The target was the Bdr family repetitive protein from Borrelia.

Target sequence: MVSQMVLVEIIKAGIKQEIAEDLSYRYYKNELTHKDIEYLKENFDIKLEKVEASLKSDIRDLDNKIDNIENNLNNQIDNVRNELKSNIEKVETSLRAAIASVSNKVKL

Starting binder: MSVIEKLLEAAAAAAVALRVLSDDDDDDEDSDMTPKEAFMILLKAQKQIDEVLEEIEEERKKR

Modelled complex:
């Protein structure tokens, strides 16, 4: 009953119930071995590797997002360029029509 | 506390706890740290790492 705090913390660290019970028992009996400490260190190292892998994955995801943003911005620039070209052509066509109209009125 | 500070505290704690594994070679009677103390330090370090993983996953869910 009194020993359940350490057991709970060991289980929260992701250690299997059977192993956690053995570790908790040796903890309270003051019988921890170097092997027990090595086991916790190995468990810590695994978790640290998970943090590293998770961060590297996030960096890759951010890198991909940056590439996507770059591509989207390039497409938006192209769209604006094409729209401006279309608008220039429309203005040119309107001006040519206006010039032609004026030219017809001025004959003679 | 920032994620980086939690990682650094956990790594430092783990490094201290690992001295138990090394001290048998040199010391007659001078080991300051018992296996029981090293065990608890490593458990606390693992909890800090678990908190870091949870914070990373929480940040991902916001996106």
């Amino acid at each position: 009953m009194v020993s359940q705090m350490v057991l709970v913390e060991i289980i929260k660290a992701g250690i299997k119930q059977e192993i956690a019970e053995d570790l908790s028992y040796r903890y309270y009996k003051n019988e921890l071995t170097h092997k027990d400490i090595e086991y916790l260190k190995e468990n810590f190292d695994i978790k640290l590797e998970k943090v590293e892998a998770s961060l590297k994955s996030d960096i890759r995801d951010l890198d991909n997002k940056i590439d996507n943003i770059e591509n989207n911005l390039n497409n938006q620039i192209d769209n604006v360029r094409n729209e401006l070209k279309s608008n220039i052509e429309k203005v040119e066509t309107s001006l040519r029509a206006a010039i032609a109209s004026v030219s017809n009125k001025v004959k003679l | 506390m920032s994620v980086i500070e939690k990682l650094l505290e956990a790594a430092a704690a783990a490094a201290v706890a690992l001295r138990v594994l090394s001290d048998d070679d040199d010391d007659d009677e001078d080991s300051d740290m018992t296996p029981k103390e090293a065990f608890m330090i490593l458990l606390k370090a693992q909890k800090q790492i678990d908190e870091v993983l949870e914070e990373i996953e929480e940040e991902r869910k916001k996106r």

All structures here were predicted, and every verdict on binding was computed from them rather than measured.

The first design carried Ala11Leu in binder helix 1, where the alanine only grazed target Phe44. Predicted binding improved, and the design became the incumbent. Leu11 rested against target Phe44 and Leu48, probably covering a hydrophobic surface that a methyl group could hardly reach.

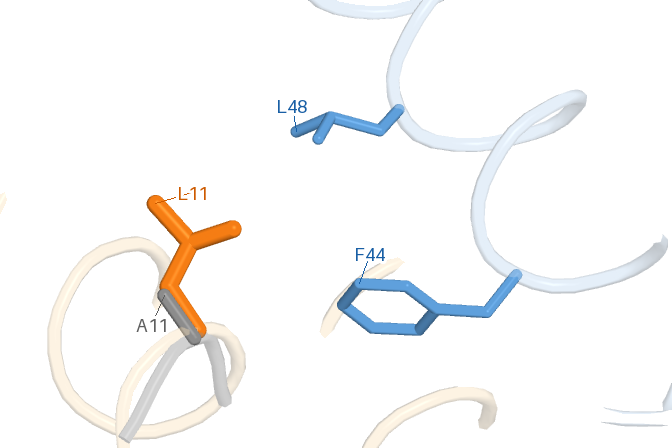
Ala11Leu beside target Phe44 and Leu48, with the old side chain gray, the new one orange and target residues blue. Each close-up shows one of several predicted models, with close polar atoms joined by dashes; a bond that most other predictions lack is treated as absent in the text.

Gln46Phe and Lys47Arg came together in helix 2. Binder Gln46 had touched target Ala13, Asn43, Phe44 and Lys47, hydrogen bonding to Asn43 and the Leu40 backbone; the binder's own Lys47 had no stable partner. The pair outperformed the incumbent in silico and was kept. Phe46 traded the hydrogen bonds for packing against the same residues, while Arg47 reached target Lys12. An aromatic ring may suit this partly nonpolar site, though neither substitution was tested alone.

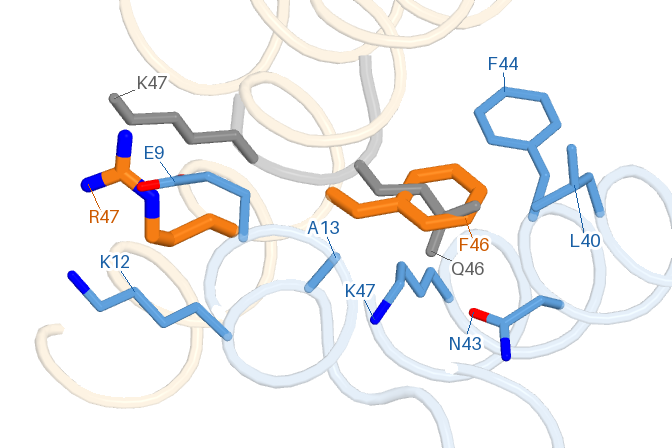
Gln46Phe and Lys47Arg among target Lys12, Ala13, Leu40, Asn43, Phe44 and Lys47.

Leu18Met replaced a helix 1 leucine that lay across target Leu40, Lys41 and Phe44. The modelled interface deteriorated sharply, so leucine stayed. Methionine retained only Lys41, suggesting that the branched side chain fitted the neighboring hydrophobic residues better.

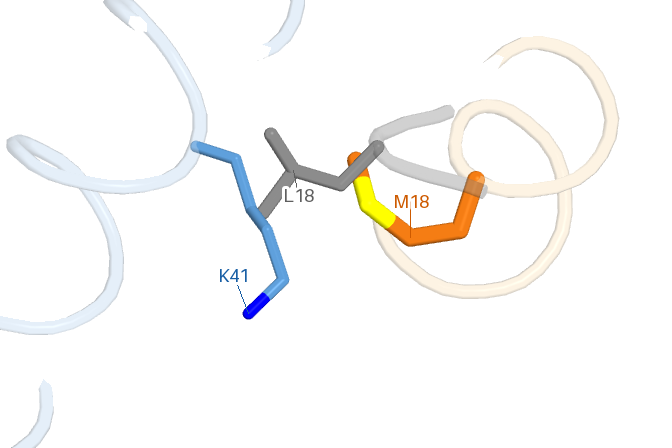
Leu18Met near target Lys41, with the old binder overlaid on the new pose.

One turn away, Ala14Leu enlarged a side chain already touching target Phe44. This was a far poorer predicted binder. Leu14 still met Phe44, but binder Leu11 and Leu18 both lost it, as though the added bulk held the helix off the ring.

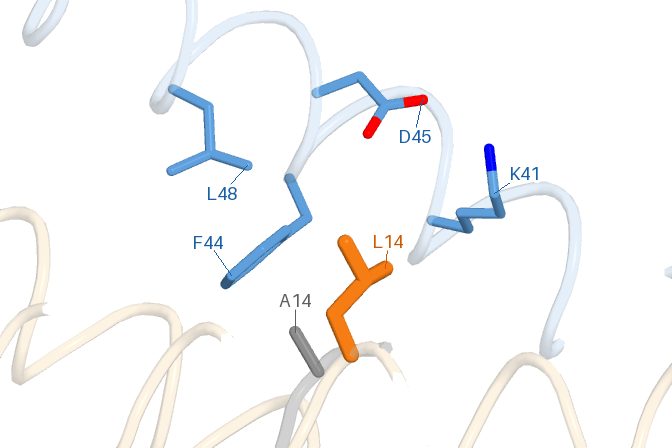
Ala14Leu by target Lys41, Phe44, Asp45 and Leu48, with the old binder overlaid on the new pose.

Ile49Met and Arg60Gln altered helix 2. The isoleucine had contacted target Phe44 and Lys47, while the arginine hydrogen bonded to target Ser54 and formed a salt bridge with Asp58. The design ranked far lower. Met49 added target Val51, but Gln60 made only a hydrogen bond to Asp58. Loss of the charge pair was a plausible cause, inseparable here from the methionine's effect.

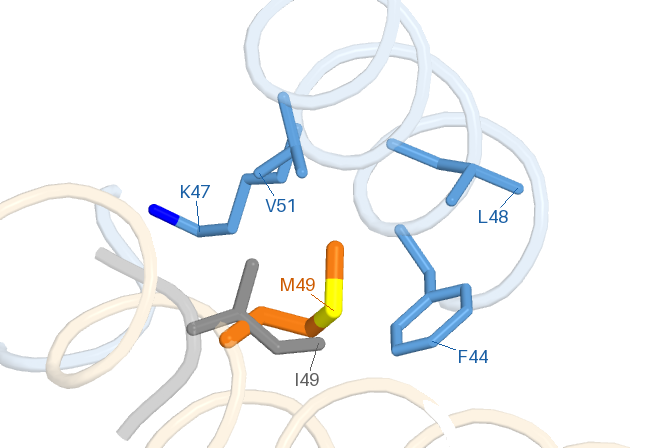
Ile49Met with target Phe44, Lys47, Leu48 and Val51.

Arg60Gln was then paired with Ala14Ile, changing the binder's contacts with target Ser54 and Asp58 and with Phe44, respectively. Predicted binding was greatly reduced, and the binder could not be placed reliably. Crowding at position 14 and removal of the arginine's charge could both have contributed.

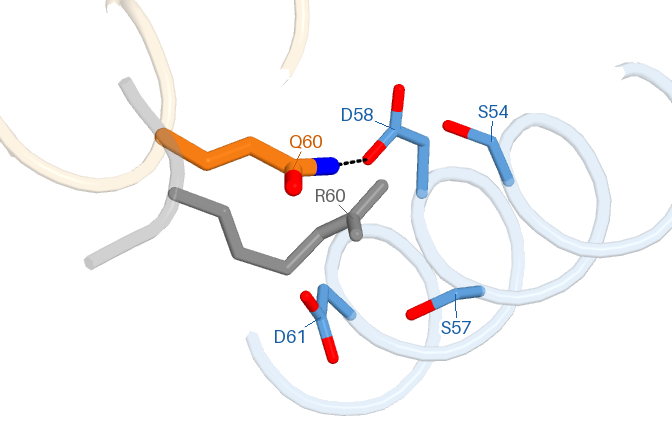
Arg60Gln with target Ser54, Ser57, Asp58 and Asp61.

Leu53Thr shortened a helix 2 side chain lying on target Lys50 and Val51, and Arg63Lys changed the binder's terminal residue, near the like-charged target Lys65. Predicted binding was essentially unchanged, and the incumbent stood. Thr53 preserved both contacts, whereas Lys63 had no lasting partner. A smaller, uncharged residue thus seemed tolerable at position 53.

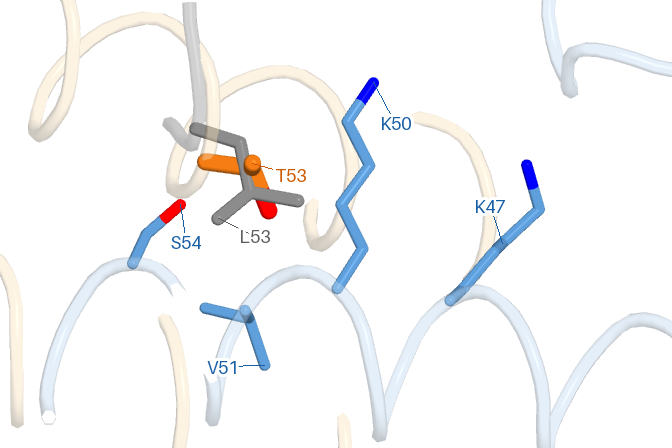
Leu53Thr beside target Lys47, Lys50, Val51 and Ser54.

Leu7Val, at a helix 1 contact with target Val51, was combined with Arg60Met, at the polar link to target Ser54 and Asp58. The design underperformed badly in silico and yielded no trustworthy arrangement of the chains. Valine's shorter reach and methionine's inability to form a salt bridge were both possible reasons.

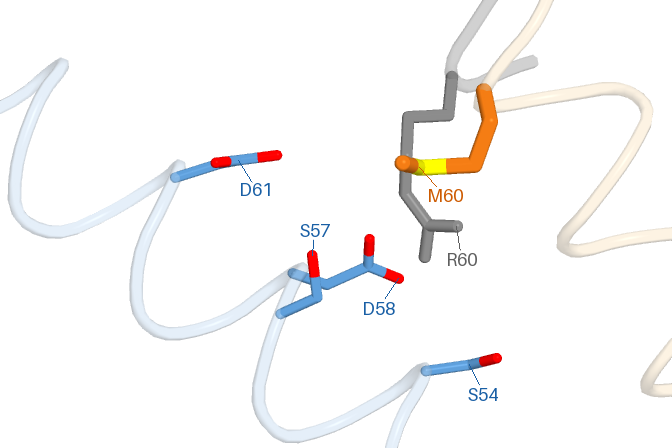
Arg60Met near target Ser54, Ser57, Asp58 and Asp61.

Leu42Val and Leu53Lys replaced helix 2 leucines, the former touching target Leu40 and the latter Lys50 and Val51. The result ranked lower than the incumbent. Val42 still reached Leu40, but Lys53 lost Val51 and remained against target Lys50, where repulsion between positive charges may have counted against it.

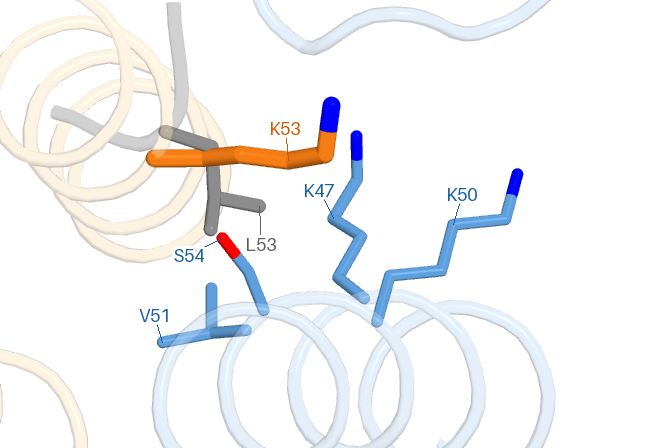
Leu53Lys with target Lys47, Lys50, Val51 and Ser54.

The next design combined Val3Ala and Leu43Met. Binder Val3 made no consistent contact, while Leu43, on helix 2, sat against target Glu9, Ile10 and Ala13. The modelled interface improved, and both substitutions were carried forward. Met43 touched target Ile10, Ala13 and Ile15, and binder Ile4 gained target Leu55. The flexible methionine may have found a more hydrophobic setting, although a contribution from Ala3 could not be excluded.

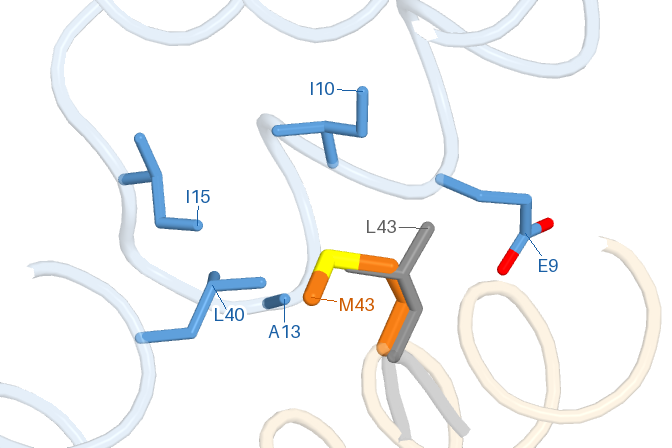
Leu43Met among target Glu9, Ile10, Ala13, Ile15 and Leu40.

Lys36Tyr and Leu53Glu changed distant parts of helix 2, where the lysine met target Tyr27 and Asn30 and the leucine met Lys50 and Val51. Predicted binding fell far below that of the new incumbent. Tyr36 added hydrogen bonds to both its neighbors, while Glu53 kept only Val51. A carboxylate against that nonpolar side chain may have been costly, but the tyrosine could also have been responsible.

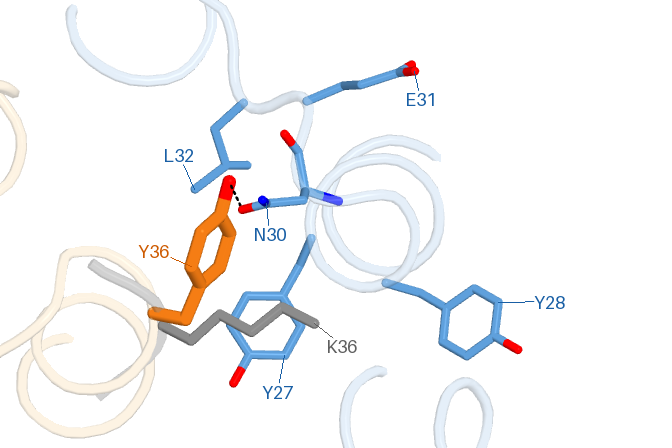
Lys36Tyr beside target Tyr27, Tyr28, Asn30 and Leu32.

Phe46Met removed the binder's ring from among target Ala13, Asn43, Phe44 and Lys47, and Leu53Ile reshaped the contact with target Lys50 and Val51. This design was a poorer predicted binder. Ile53 held both partners, but Met46 exchanged target Phe44 for Ile15, and binder Leu18 lost Leu40 and Phe44. Thinner packing around Phe44 seemed the likelier explanation.

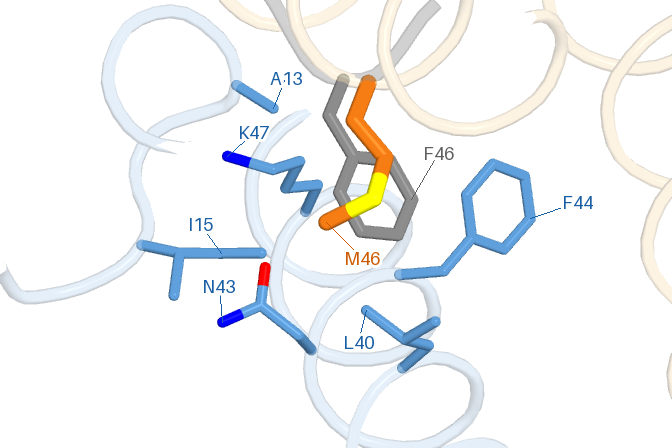
Phe46Met among target Ala13, Ile15, Asn43, Phe44 and Lys47.

Leu21Val and Ile56Leu were conservative substitutions at binder positions that, respectively, touched target Ile37 and brushed Ser54 and Asp58. The design ranked about level with the incumbent and was not adopted. Both new side chains reproduced the old contacts, suggesting that exact shape mattered little there.

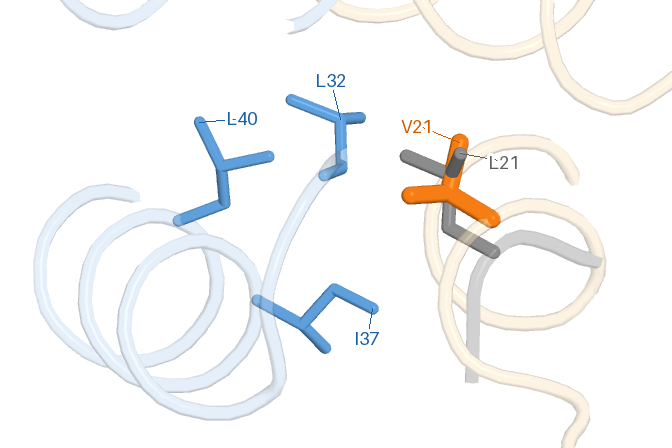
Leu21Val near target Leu32, Ile37 and Leu40.

Ser22Leu replaced a helix 1 serine that hydrogen bonded to target Lys41. Performance in silico was much the same, and serine was retained. Leu22 leaned on target Ile37 instead, so new hydrophobic contact may have offset the lost bond.

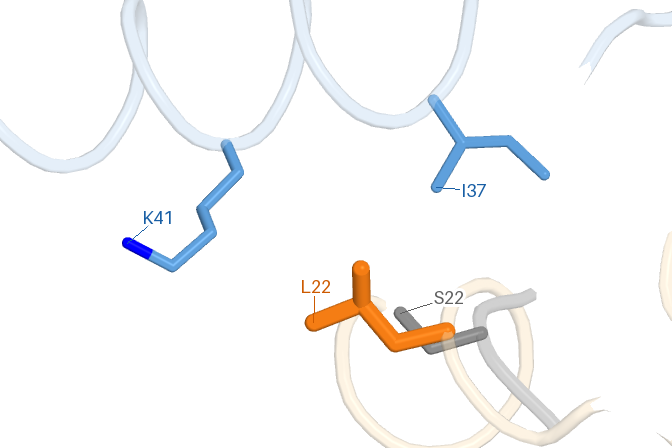
Ser22Leu with target Ile37 and Lys41.

Ala14Gly removed the binder methyl group facing target Phe44. Predicted binding held roughly steady, leaving the incumbent in place. Glycine scarcely touched the ring, while binder Phe46 gained target Ile15 and Leu40. Set beside the leucine and isoleucine designs, this suggested that smallness mattered more at position 14 than direct contact.

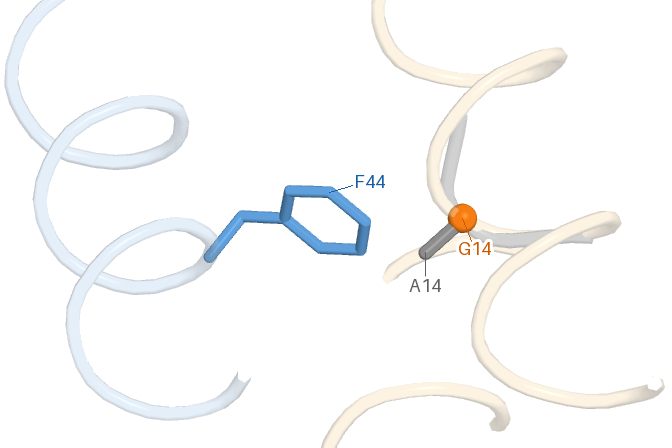
Ala14Gly beside target Phe44.

Leu11Met was tried with Leu53Glu, replacing the leucine on target Phe44 and Leu48 and the one on Lys50 and Val51. The modelled interface deteriorated. Met11 held only Leu48, and Glu53 abandoned its packing for a hydrogen bond to target Ser54. The loss of nonpolar contact at either position could have accounted for the decline.

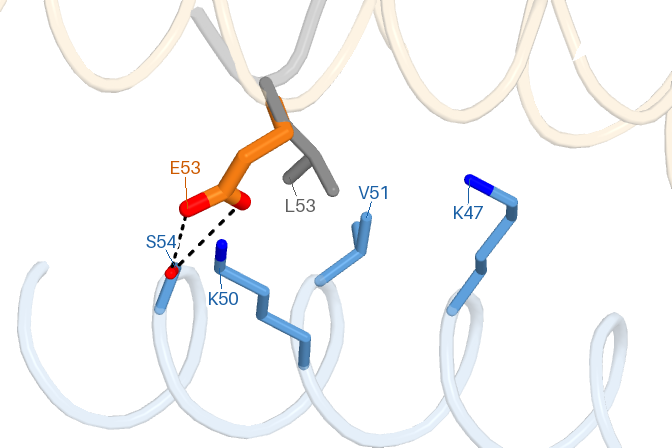
Leu53Glu with target Lys47, Lys50, Val51 and Ser54.

Leu7Val returned alongside Asp50Leu. Binder Leu7 had contacted target Val51, and Asp50, on helix 2, had formed a salt bridge with target Lys47. The design ranked far lower. Val7 merely skimmed target Leu48, Leu50 touched target Ala13, and binder Leu18 lost Leu40 and Phe44. The new contact apparently could not make up for the missing salt bridge and helix 1 packing.

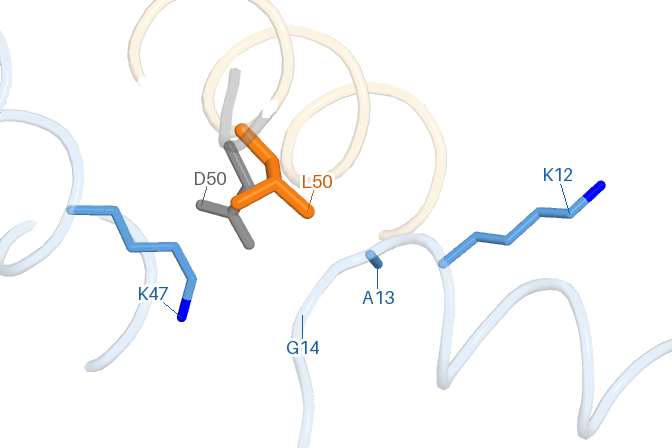
Asp50Leu near target Lys12, Ala13, Gly14 and Lys47.

Leu11His and Phe46Asp replaced two binder residues that shared target Phe44, the leucine also touching Leu48 and the phenylalanine Ala13, Asn43 and Lys47. Predicted binding dropped steeply, with no dependable model of the complex. Polar and charged side chains were probably ill suited to this hydrophobic patch.

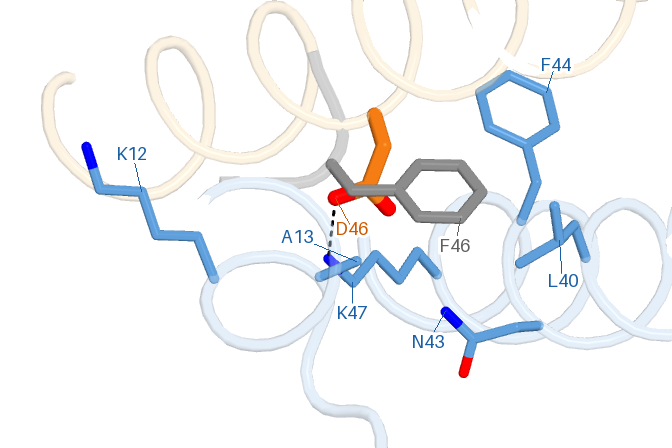
Phe46Asp among target Ala13, Leu40, Asn43, Phe44 and Lys47.

The best design overall carried Val3Ala, Ala11Leu, Leu43Met, Gln46Phe and Lys47Arg. It was a far better predicted binder than the start, with a confidently modelled interface.

Final binder: MSAIEKLLEALAAAAVALRVLSDDDDDDEDSDMTPKEAFMILMKAFRQIDEVLEEIEEERKKR

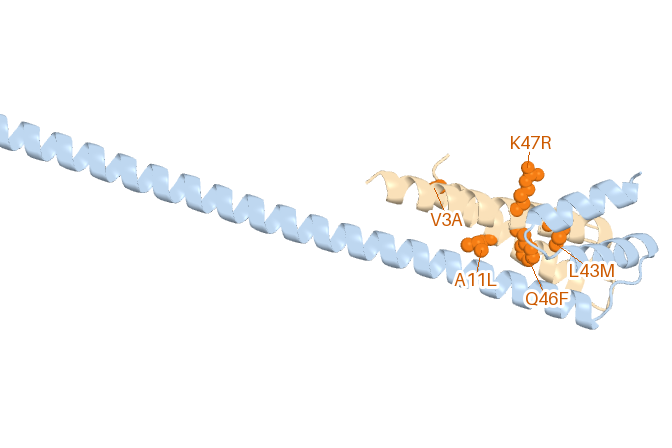
The final complex, with the target pale blue, the binder pale orange and side chains that differ from the start as orange spheres.

The predictions favored a binder that surrounded target Phe44 with hydrophobic side chains: leucines at binder positions 11 and 18, phenylalanine at 46, and a small residue at 14, apparently to leave them room. Binder Phe39, Met40 and Met43 extended the nonpolar face over target Ile10, Ala13, Ile15 and Tyr27, while binder Leu7 and Leu53 covered target Val51. The preferred designs also kept salt bridges from binder Asp50 to target Lys47 and from binder Arg60 to target Asp58. Binder positions 21, 22, 56 and 63 tolerated the substitutions tried.

The clearest things to avoid in these models were bulk at binder position 14 and methionine at 18, each tested alone. On the less certain evidence of paired substitutions, the predictions also disfavored a charge at 53, a shorter side chain at 7, methionine or polar residues at 11 and 46, and giving up the salt bridge at 50 or 60.